Engineer: The target is a type II toxin-antitoxin system RelE/ParE family toxin from Alphaproteobacteria, and the sequence used may be one domain of it.
Target sequence: MAFIDFIARNPMSGDEIPGTGGLRKLRWGVDGKGKRGGARVIYYYYDSAAPIYLLTVYGKSEKADMTPDERKAMSALVTVLKQHIRKKRSKP
Starting binder, 87 residues: EQKIYIIRPPPDESPDGPINFVLGPYNGENLYEFKAPAVKKSEITEEVIEEFKEELREFLKSKGFSEEDIEDLAELAEEIIKEYLKR

In silico complex, binder last:
């Protein structure tokens, strides 16, 4: 839960993942002293008025990076999320 | 602060089985998870989508979410399912 609260207060702390339309990756450390263990959180942040979408959490020991197929699926989901946010946000 | 939703897209190697993604609002303390319909991709019709959306609405209403948030998530769920069907 701690990383969820951290992302809510610091949504731009994750690094943008190129070619995904705005996904970010946050490294969440156990104690902040550079331990080798930790979690990777993939999320989408559009702006402060839209919900933050958490897409996946994985450990460093599981996989270092997404596969090409996973990137394609994530990019398609980002397109849906972006269009949804824009459709719901009407400007008077 | 900001709302946080959990969405797990189906993996590319998903069998011809249920769409396995989770939509769950986070209300600052508890995570609420609701799974997409457990039907084959080829069998997902507009009726199946509407039935899923109604189940989702009932679930979220029972957790005390506003009608605005409930309809937002129901619409998003339909959009995600329809995008999955294009693949």
């Amino acid at each position: 839960m701690a990383f969820i609260d951290f992302i809510a207060r610091n949504p731009m702390s994750g690094d943008e993942i190129p070619g995904t339309g705005g996904l970010r990756k946050l490294r969440w450390g156990v104690d902040g002293k550079g331990k080798r263990g930790g979690a990777r959180v993939i999320y989408y942040y559009y702006d402060s008025a839209a919900p933050i979408y958490l897409l996946t959490v994985y450990g460093k020991s599981e996989k270092a990076d997404m596969t090409p197929d996973e990137r394609k699926a994530m990019s398609a989901l980002v397109t849906v999320l972006k269009q949804h946010i824009r459709k719901k946000r009407s400007k008077p | 602060e900001q709302k946080i939703y959990i969405i797990r897209p189906p993996p590319d190697e998903s069998p011809d089985g249920p769409i396995n993604f989770v939509l769950g609002p986070y209300n600052g303390e508890n995570l609420y998870e609701f799974k997409a319909p457990a039907v084959k991709k080829s069998e997902i019709t507009e009726e199946v989508i509407e039935e899923f959306k109604e189940e989702l609405r009932e679930f979220l209403k029972s957790k005390g979410f506003s009608e605005e948030d409930i309809e937002d998530l129901a619409e998003l769920a339909e959009e995600i399912i329809k995008e999955y069907l294009k693949r």
No laboratory binding data stand behind what follows; every structure and every outcome is a computed prediction. The first mutant carries D72E + E83K, both on the binder's second helix. How does it do?

Analyst: It is a better predicted binder than the start, so both substitutions carry forward and it becomes the current lead. D72 makes an H-bond to target H84. E72 keeps that bond, adds one to target Y53, and forms a salt bridge with target K88. K83 still packs on target V80, as E83 does. The longer acid may simply reach more partners, but the two changes come together, so neither can claim the gain.

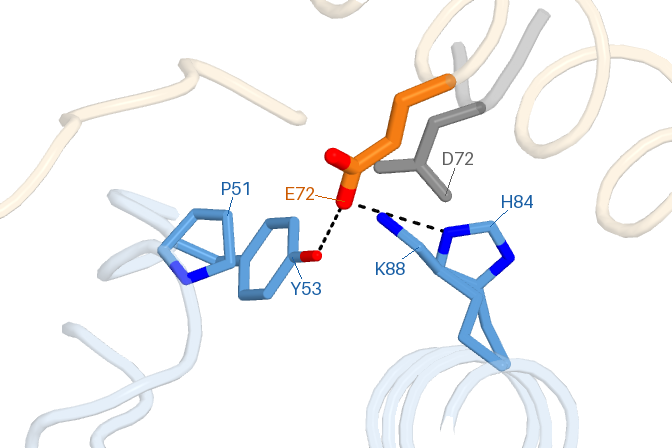
Binder D72E with target residues P51, Y53, H84 and K88; the old side chain is gray, the new one orange and the target's residues blue. Here and below, any dashes link polar atoms that lie close in one sampled model; only those that persist from model to model count as bonds in the text.

Engineer: Next on that helix, I80P + K83R. What happens?

Analyst: Predicted affinity falls sharply, and the current lead stays. In the lead, I80 packs on target L77 and K83 on target V80. The mutant has no reliably modelled interface, so there are no new contacts to compare. Proline in mid-helix tends to break the helix, which is a likely reason; K83R keeps the positive charge and looks the milder change, though the pair doesn't separate them.

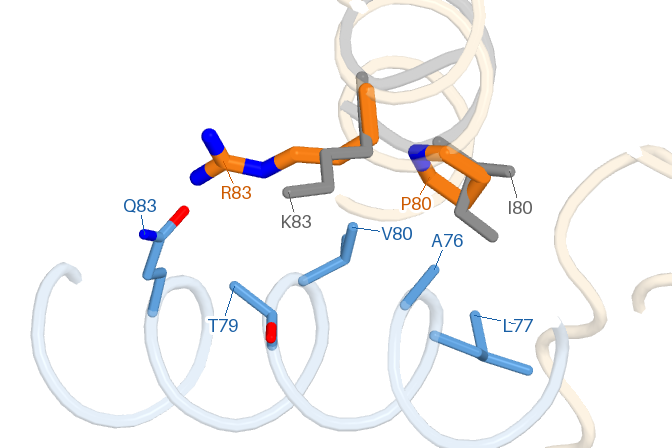
Binder I80P and K83R, laid onto the earlier design's pose, with target residues A76, L77, T79, V80 and Q83.

Engineer: Staying on the helix, what about E75K + L76A?

Analyst: This mutant comes out far behind in the prediction and is dropped. E75 packs on target H84 and pairs with target K87, while L76 packs on target L81 and H84. With both replaced, the model no longer settles on a trustworthy complex. Lysine would set a positive charge near K87, and alanine gives up most of leucine's greasy surface; either could contribute.

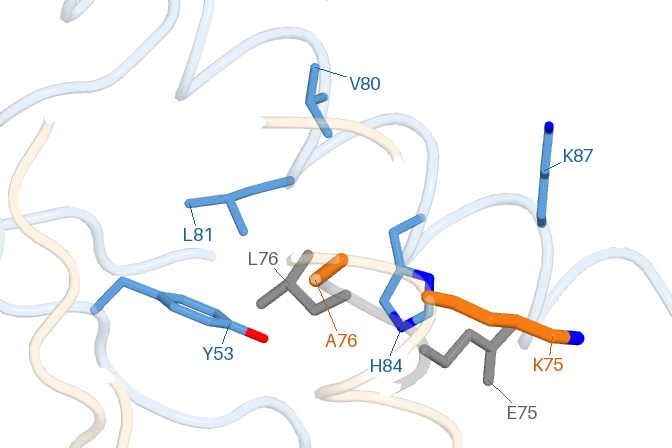
Binder E75K and L76A with target residues Y53, V80, L81, H84 and K87.

Engineer: Now the N-terminal loop and the second strand together: Q2V + Y26H.

Analyst: It is a much poorer predicted binder, so the lead is unchanged. The side chain of Q2 H-bonds to the backbone of target D47 and A50 and packs on S48 and I52. V2 packs on A8 and I52 but has no polar group to replace those H-bonds. Y26 packs on target I4 and D5 and H-bonds to D5; H26 has no lasting contact. The lost polar contacts plausibly matter, at one site or both.

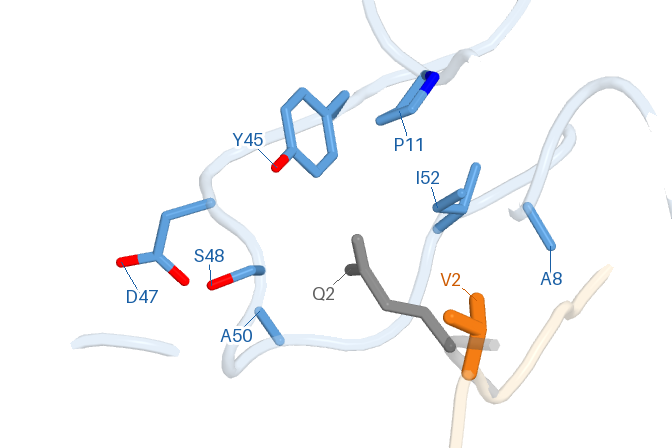
Binder Q2V with target residues A8, P11, Y45, D47, S48, A50 and I52.

Engineer: Try a different residue at that strand position, with a change near the C-terminus: Y26T + Y84F.

Analyst: Predicted affinity falls, plainly but less steeply than for the previous mutant, and neither substitution is kept. T26 only grazes target I4 and loses the H-bond to D5. F84 gives up an H-bond to the backbone of target A73, yet packs on A73, A76 and L77. Threonine is much smaller than tyrosine, so the shortfall at position 26 is a reasonable suspect, though not an isolated one.

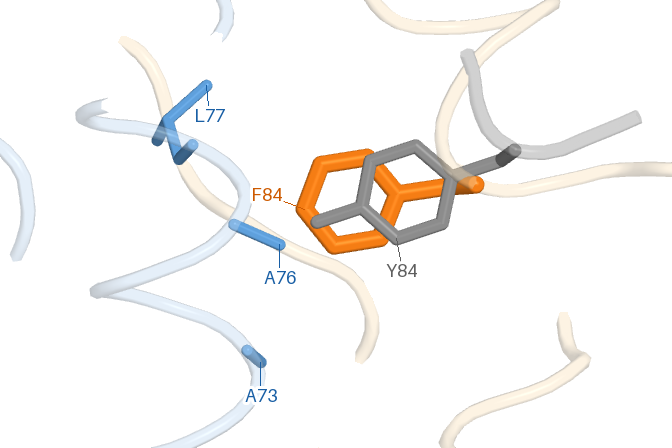
Binder Y84F with target residues A73, A76 and L77.

Engineer: Back to the helix pair, this time with E75Q + L76Y.

Analyst: The mutant lands far behind the current lead in the prediction. E75's salt bridge with target K87 and L76's packing on target L81 and H84 are the contacts at stake, and no dependable pose remains in which to look for replacements. Glutamine lacks the charge for a salt bridge, and tyrosine is bulkier than leucine, so a poor fit is possible. The lead keeps E75 and L76.

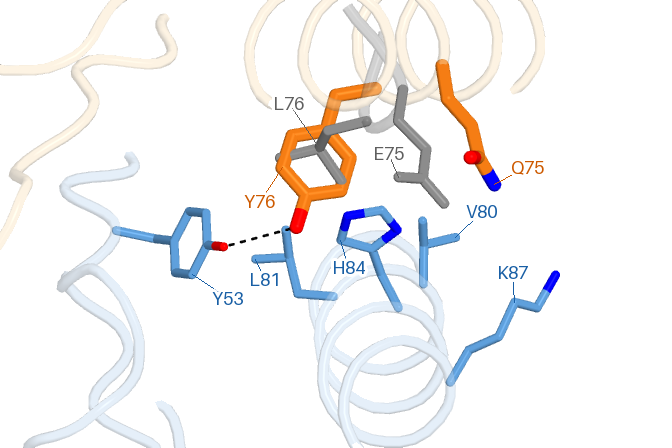
Binder E75Q and L76Y with target residues Y53, V80, L81, H84 and K87.

Engineer: And in the loops, Q2E + P10A?

Analyst: Predicted affinity drops by a large margin, and the lead stands. Q2 bonds through its side chain to the backbone of target D47 and A50, whereas P10 makes only a glancing contact with target A73. The modelled complex is too uncertain to show what E2 does. One inference is that a negative charge is unwelcome close to target D47, but P10A changes at the same time.

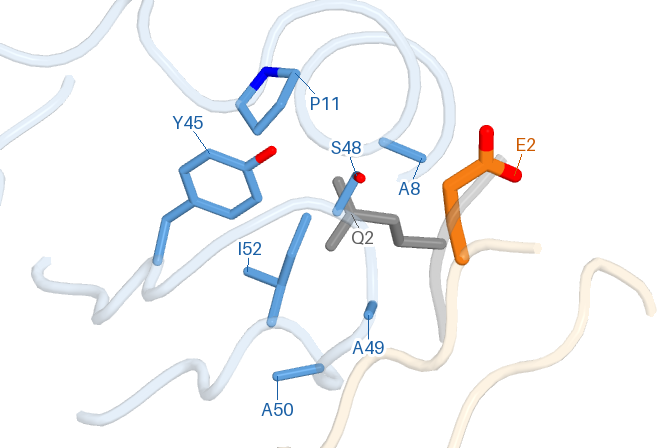
Binder Q2E with target residues A8, P11, Y45, S48, A49, A50 and I52.

Engineer: On the first two strands, how does I4V + P25A fare?

Analyst: It comes out ahead in the prediction and becomes the current lead, with both substitutions kept. V4 packs on the same target residues as the isoleucine before it: I4, A8, I52 and L54. Position 25 has no steady contact with the target before or after. Q2 gains a backbone H-bond with target A8, while E75 loses its salt bridge with K87. The slimmer valine may let the strand sit closer, but the contacts don't settle why the pair helps.

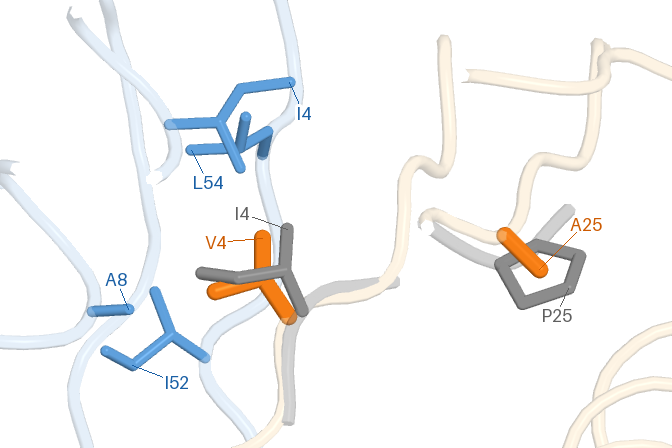
Binder I4V and P25A with target residues I4, A8, I52 and L54.

Engineer: What if position 72 becomes uncharged, in E72T + R87W?

Analyst: That mutant is a poorer predicted binder, and the lead is retained. E72 H-bonds to target Y53 and H84 and forms a salt bridge with K88; T72 keeps only an H-bond to K88. R87 sits near target K72, a like charge, and W87 finds no steady contact. Threonine is shorter and uncharged, which could account for the lost partners, though other contacts shift too, including E79's salt bridge with K87.

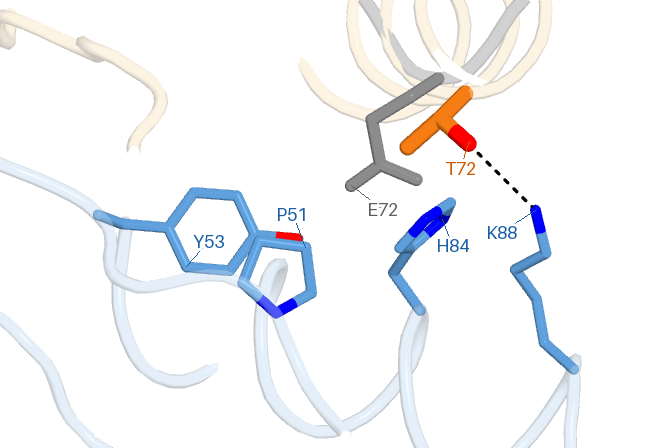
Binder E72T with target residues P51, Y53, H84 and K88.

Engineer: Now a large aromatic on the first strand, plus a helix change: I7W + E79N.

Analyst: Predicted affinity falls heavily, so neither is adopted. I7 packs on target Y53 and L77 while its backbone H-bonds with L54. E79 H-bonds to target H84 and pairs with K87. The mutant's interface can't be modelled with confidence. Tryptophan may be too big for the space isoleucine fills, and asparagine is shorter and uncharged; the result doesn't say which matters more.

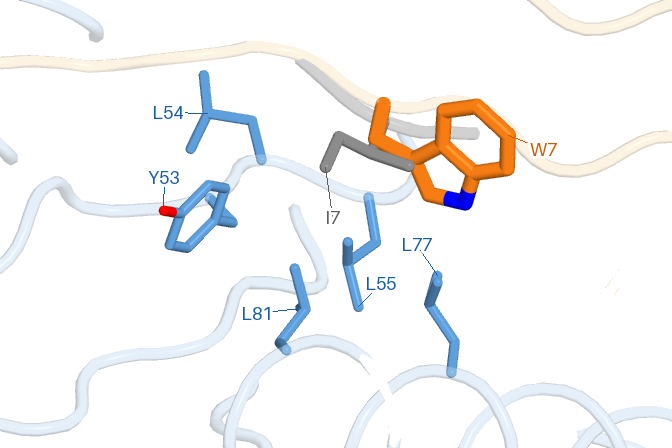
Binder I7W with target residues Y53, L54, L55, L77 and L81.

Engineer: Then two glutamines on the strands, R8Q + L31Q.

Analyst: It falls behind the current lead in the prediction. R8 and Q8 both touch target L55 only lightly. L31 has no steady contact in this lead, and Q31 brushes target M1 and I4. The contacts therefore don't explain the loss; at most, a polar side chain is a doubtful match for two greasy neighbours.

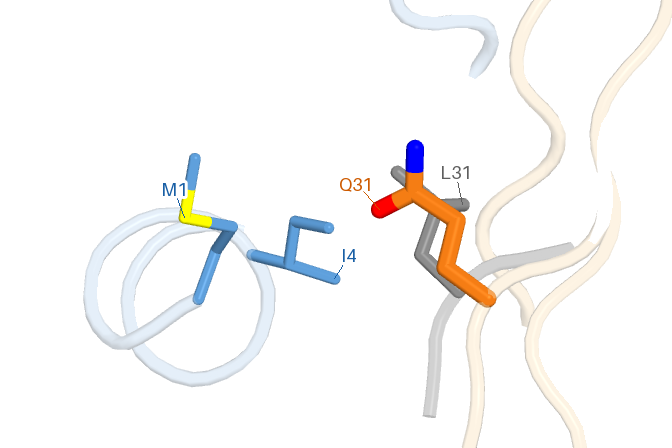
Binder L31Q with target residues M1 and I4.

Engineer: At the two ends of the chain, E1S + Y84R?

Analyst: This one is a better predicted binder, so S1 and R84 join the current lead. E1 packs on target A8 and R9 and forms a salt bridge with R9; S1 keeps the packing but not the salt bridge. Y84's H-bond to the backbone of target A73 disappears, and R84 has no steady contact. Elsewhere, I7 gains packing on L81, R8 on L55 and E13 on A73. Those gains may offset the losses, but the contacts give no clear cause.

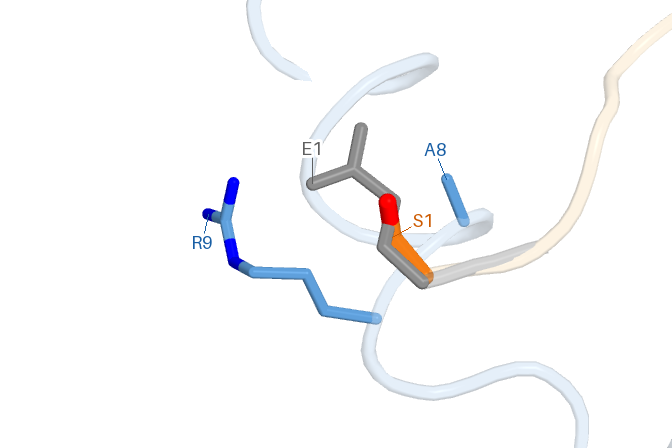
Binder E1S with target residues A8 and R9.

Engineer: What does making two sites greasier do, with P9I + E79L?

Analyst: Predicted affinity declines, and the lead keeps P9 and E79. I9 packs on target L77 just as P9 does. E79 H-bonds to target H84 and packs on it; L79 holds the packing and adds V80, but cannot make the H-bond. Losing that polar contact is a plausible cost, alongside the packing lost by R8, E13 and I80.

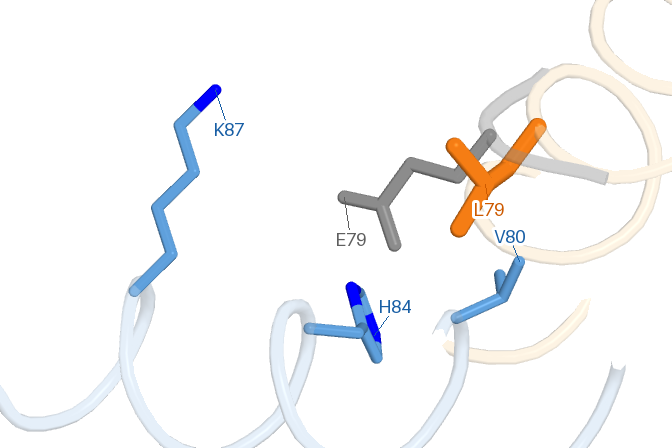
Binder E79L with target residues V80, H84 and K87.

Engineer: And reversing the charge at 72, with a trim at 80: E72R + I80V?

Analyst: The mutant is level with the current lead in the prediction, so the lead stays as it is. R72 abandons the H-bonds to target Y53 and H84 and the salt bridge with K88, and packs on P51 instead. V80 only lightly touches target L77 and V80. Why so many lost contacts cost nothing overall isn't clear from the model; perhaps R72's new packing compensates.

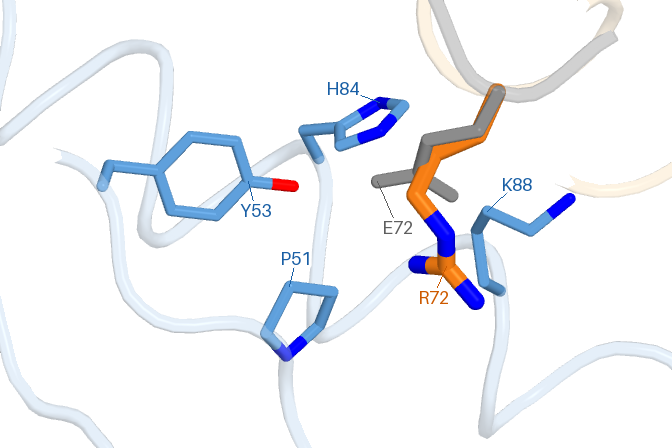
Binder E72R with target residues P51, Y53, H84 and K88.

Engineer: Next, Y5L on the first strand with E13R in the loop.

Analyst: It is a far poorer predicted binder and is set aside. Oddly, L5 keeps Y5's packing on target P51 and Y53 and its backbone H-bonds with I52 and L54. E13 packs on target A73, while R13 forms a salt bridge with D69. The listed contacts don't account for so large a drop. Leucine does lack tyrosine's aromatic ring, which may count beside Y53 and P51.

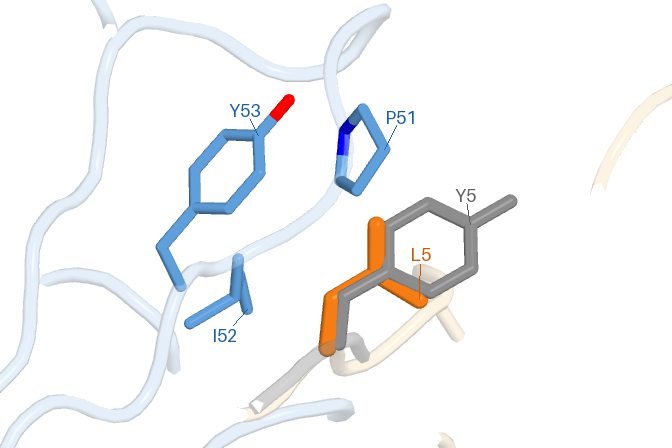
Binder Y5L with target residues P51, I52 and Y53.

Engineer: Finally for the helix, E72D + E75S?

Analyst: Predicted affinity is essentially unchanged, and the lead is not replaced. D72 retains the H-bond to target H84 and the salt bridge with K88 but loses the H-bond to Y53. E75 and S75 both touch target H84 only faintly. The preserved negative charge at 72 may explain the small effect.

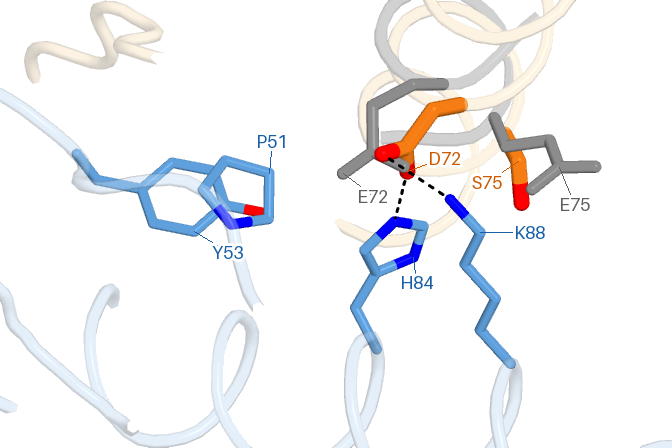
Binder E72D and E75S with target residues P51, Y53, H84 and K88.

Engineer: Which design is best overall, then?

Analyst: The mutant with E1S + Y84R, which also carries D72E, E83K, I4V and P25A. It is predicted to bind far better than the start, and its modelled interface is confident.
Final sequence: SQKVYIIRPPPDESPDGPINFVLGAYNGENLYEFKAPAVKKSEITEEVIEEFKEELREFLKSKGFSEEDIEELAELAEEIIKKRLKR

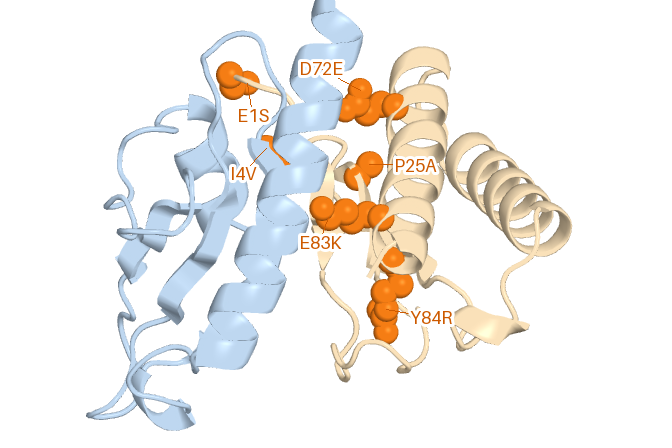
The whole final complex, with the target pale blue, the binder pale orange and the side chains that differ from the start as orange spheres.

Engineer: What does this target want from a binder?

Analyst: The predictions favor a first strand, residues 4 to 7, lying along target residues 52 to 55, with backbone H-bonds to I52 and L54. Its side chains are best greasy: a compact valine at 4, tyrosine at 5 and isoleucine at 7. Leucine at 5 and tryptophan at 7 both appear in mutants that fall far behind, though each has a partner change.

Just before the strand, Q2 looks valuable: an uncharged side chain that can H-bond to the backbone of target D47 and A50. Valine and glutamate there both accompany large predicted losses. Y26 pairs a ring against target I4 with an H-bond to D5, and neither histidine nor threonine matches it in the mutants seen.

On the helix, the predictions favor leucine at 76, a greasy residue at 80, where valine seems tolerable, and glutamate at 79 facing target H84. Proline at 80 is best avoided. Position 72 is more forgiving than its contacts suggest: aspartate and arginine hold level, and only threonine's mutant falls behind. Positions 1 and 84 also accept change, despite the contacts they give up. Since every mutant combines two substitutions, these remain leanings, not proofs for any single residue.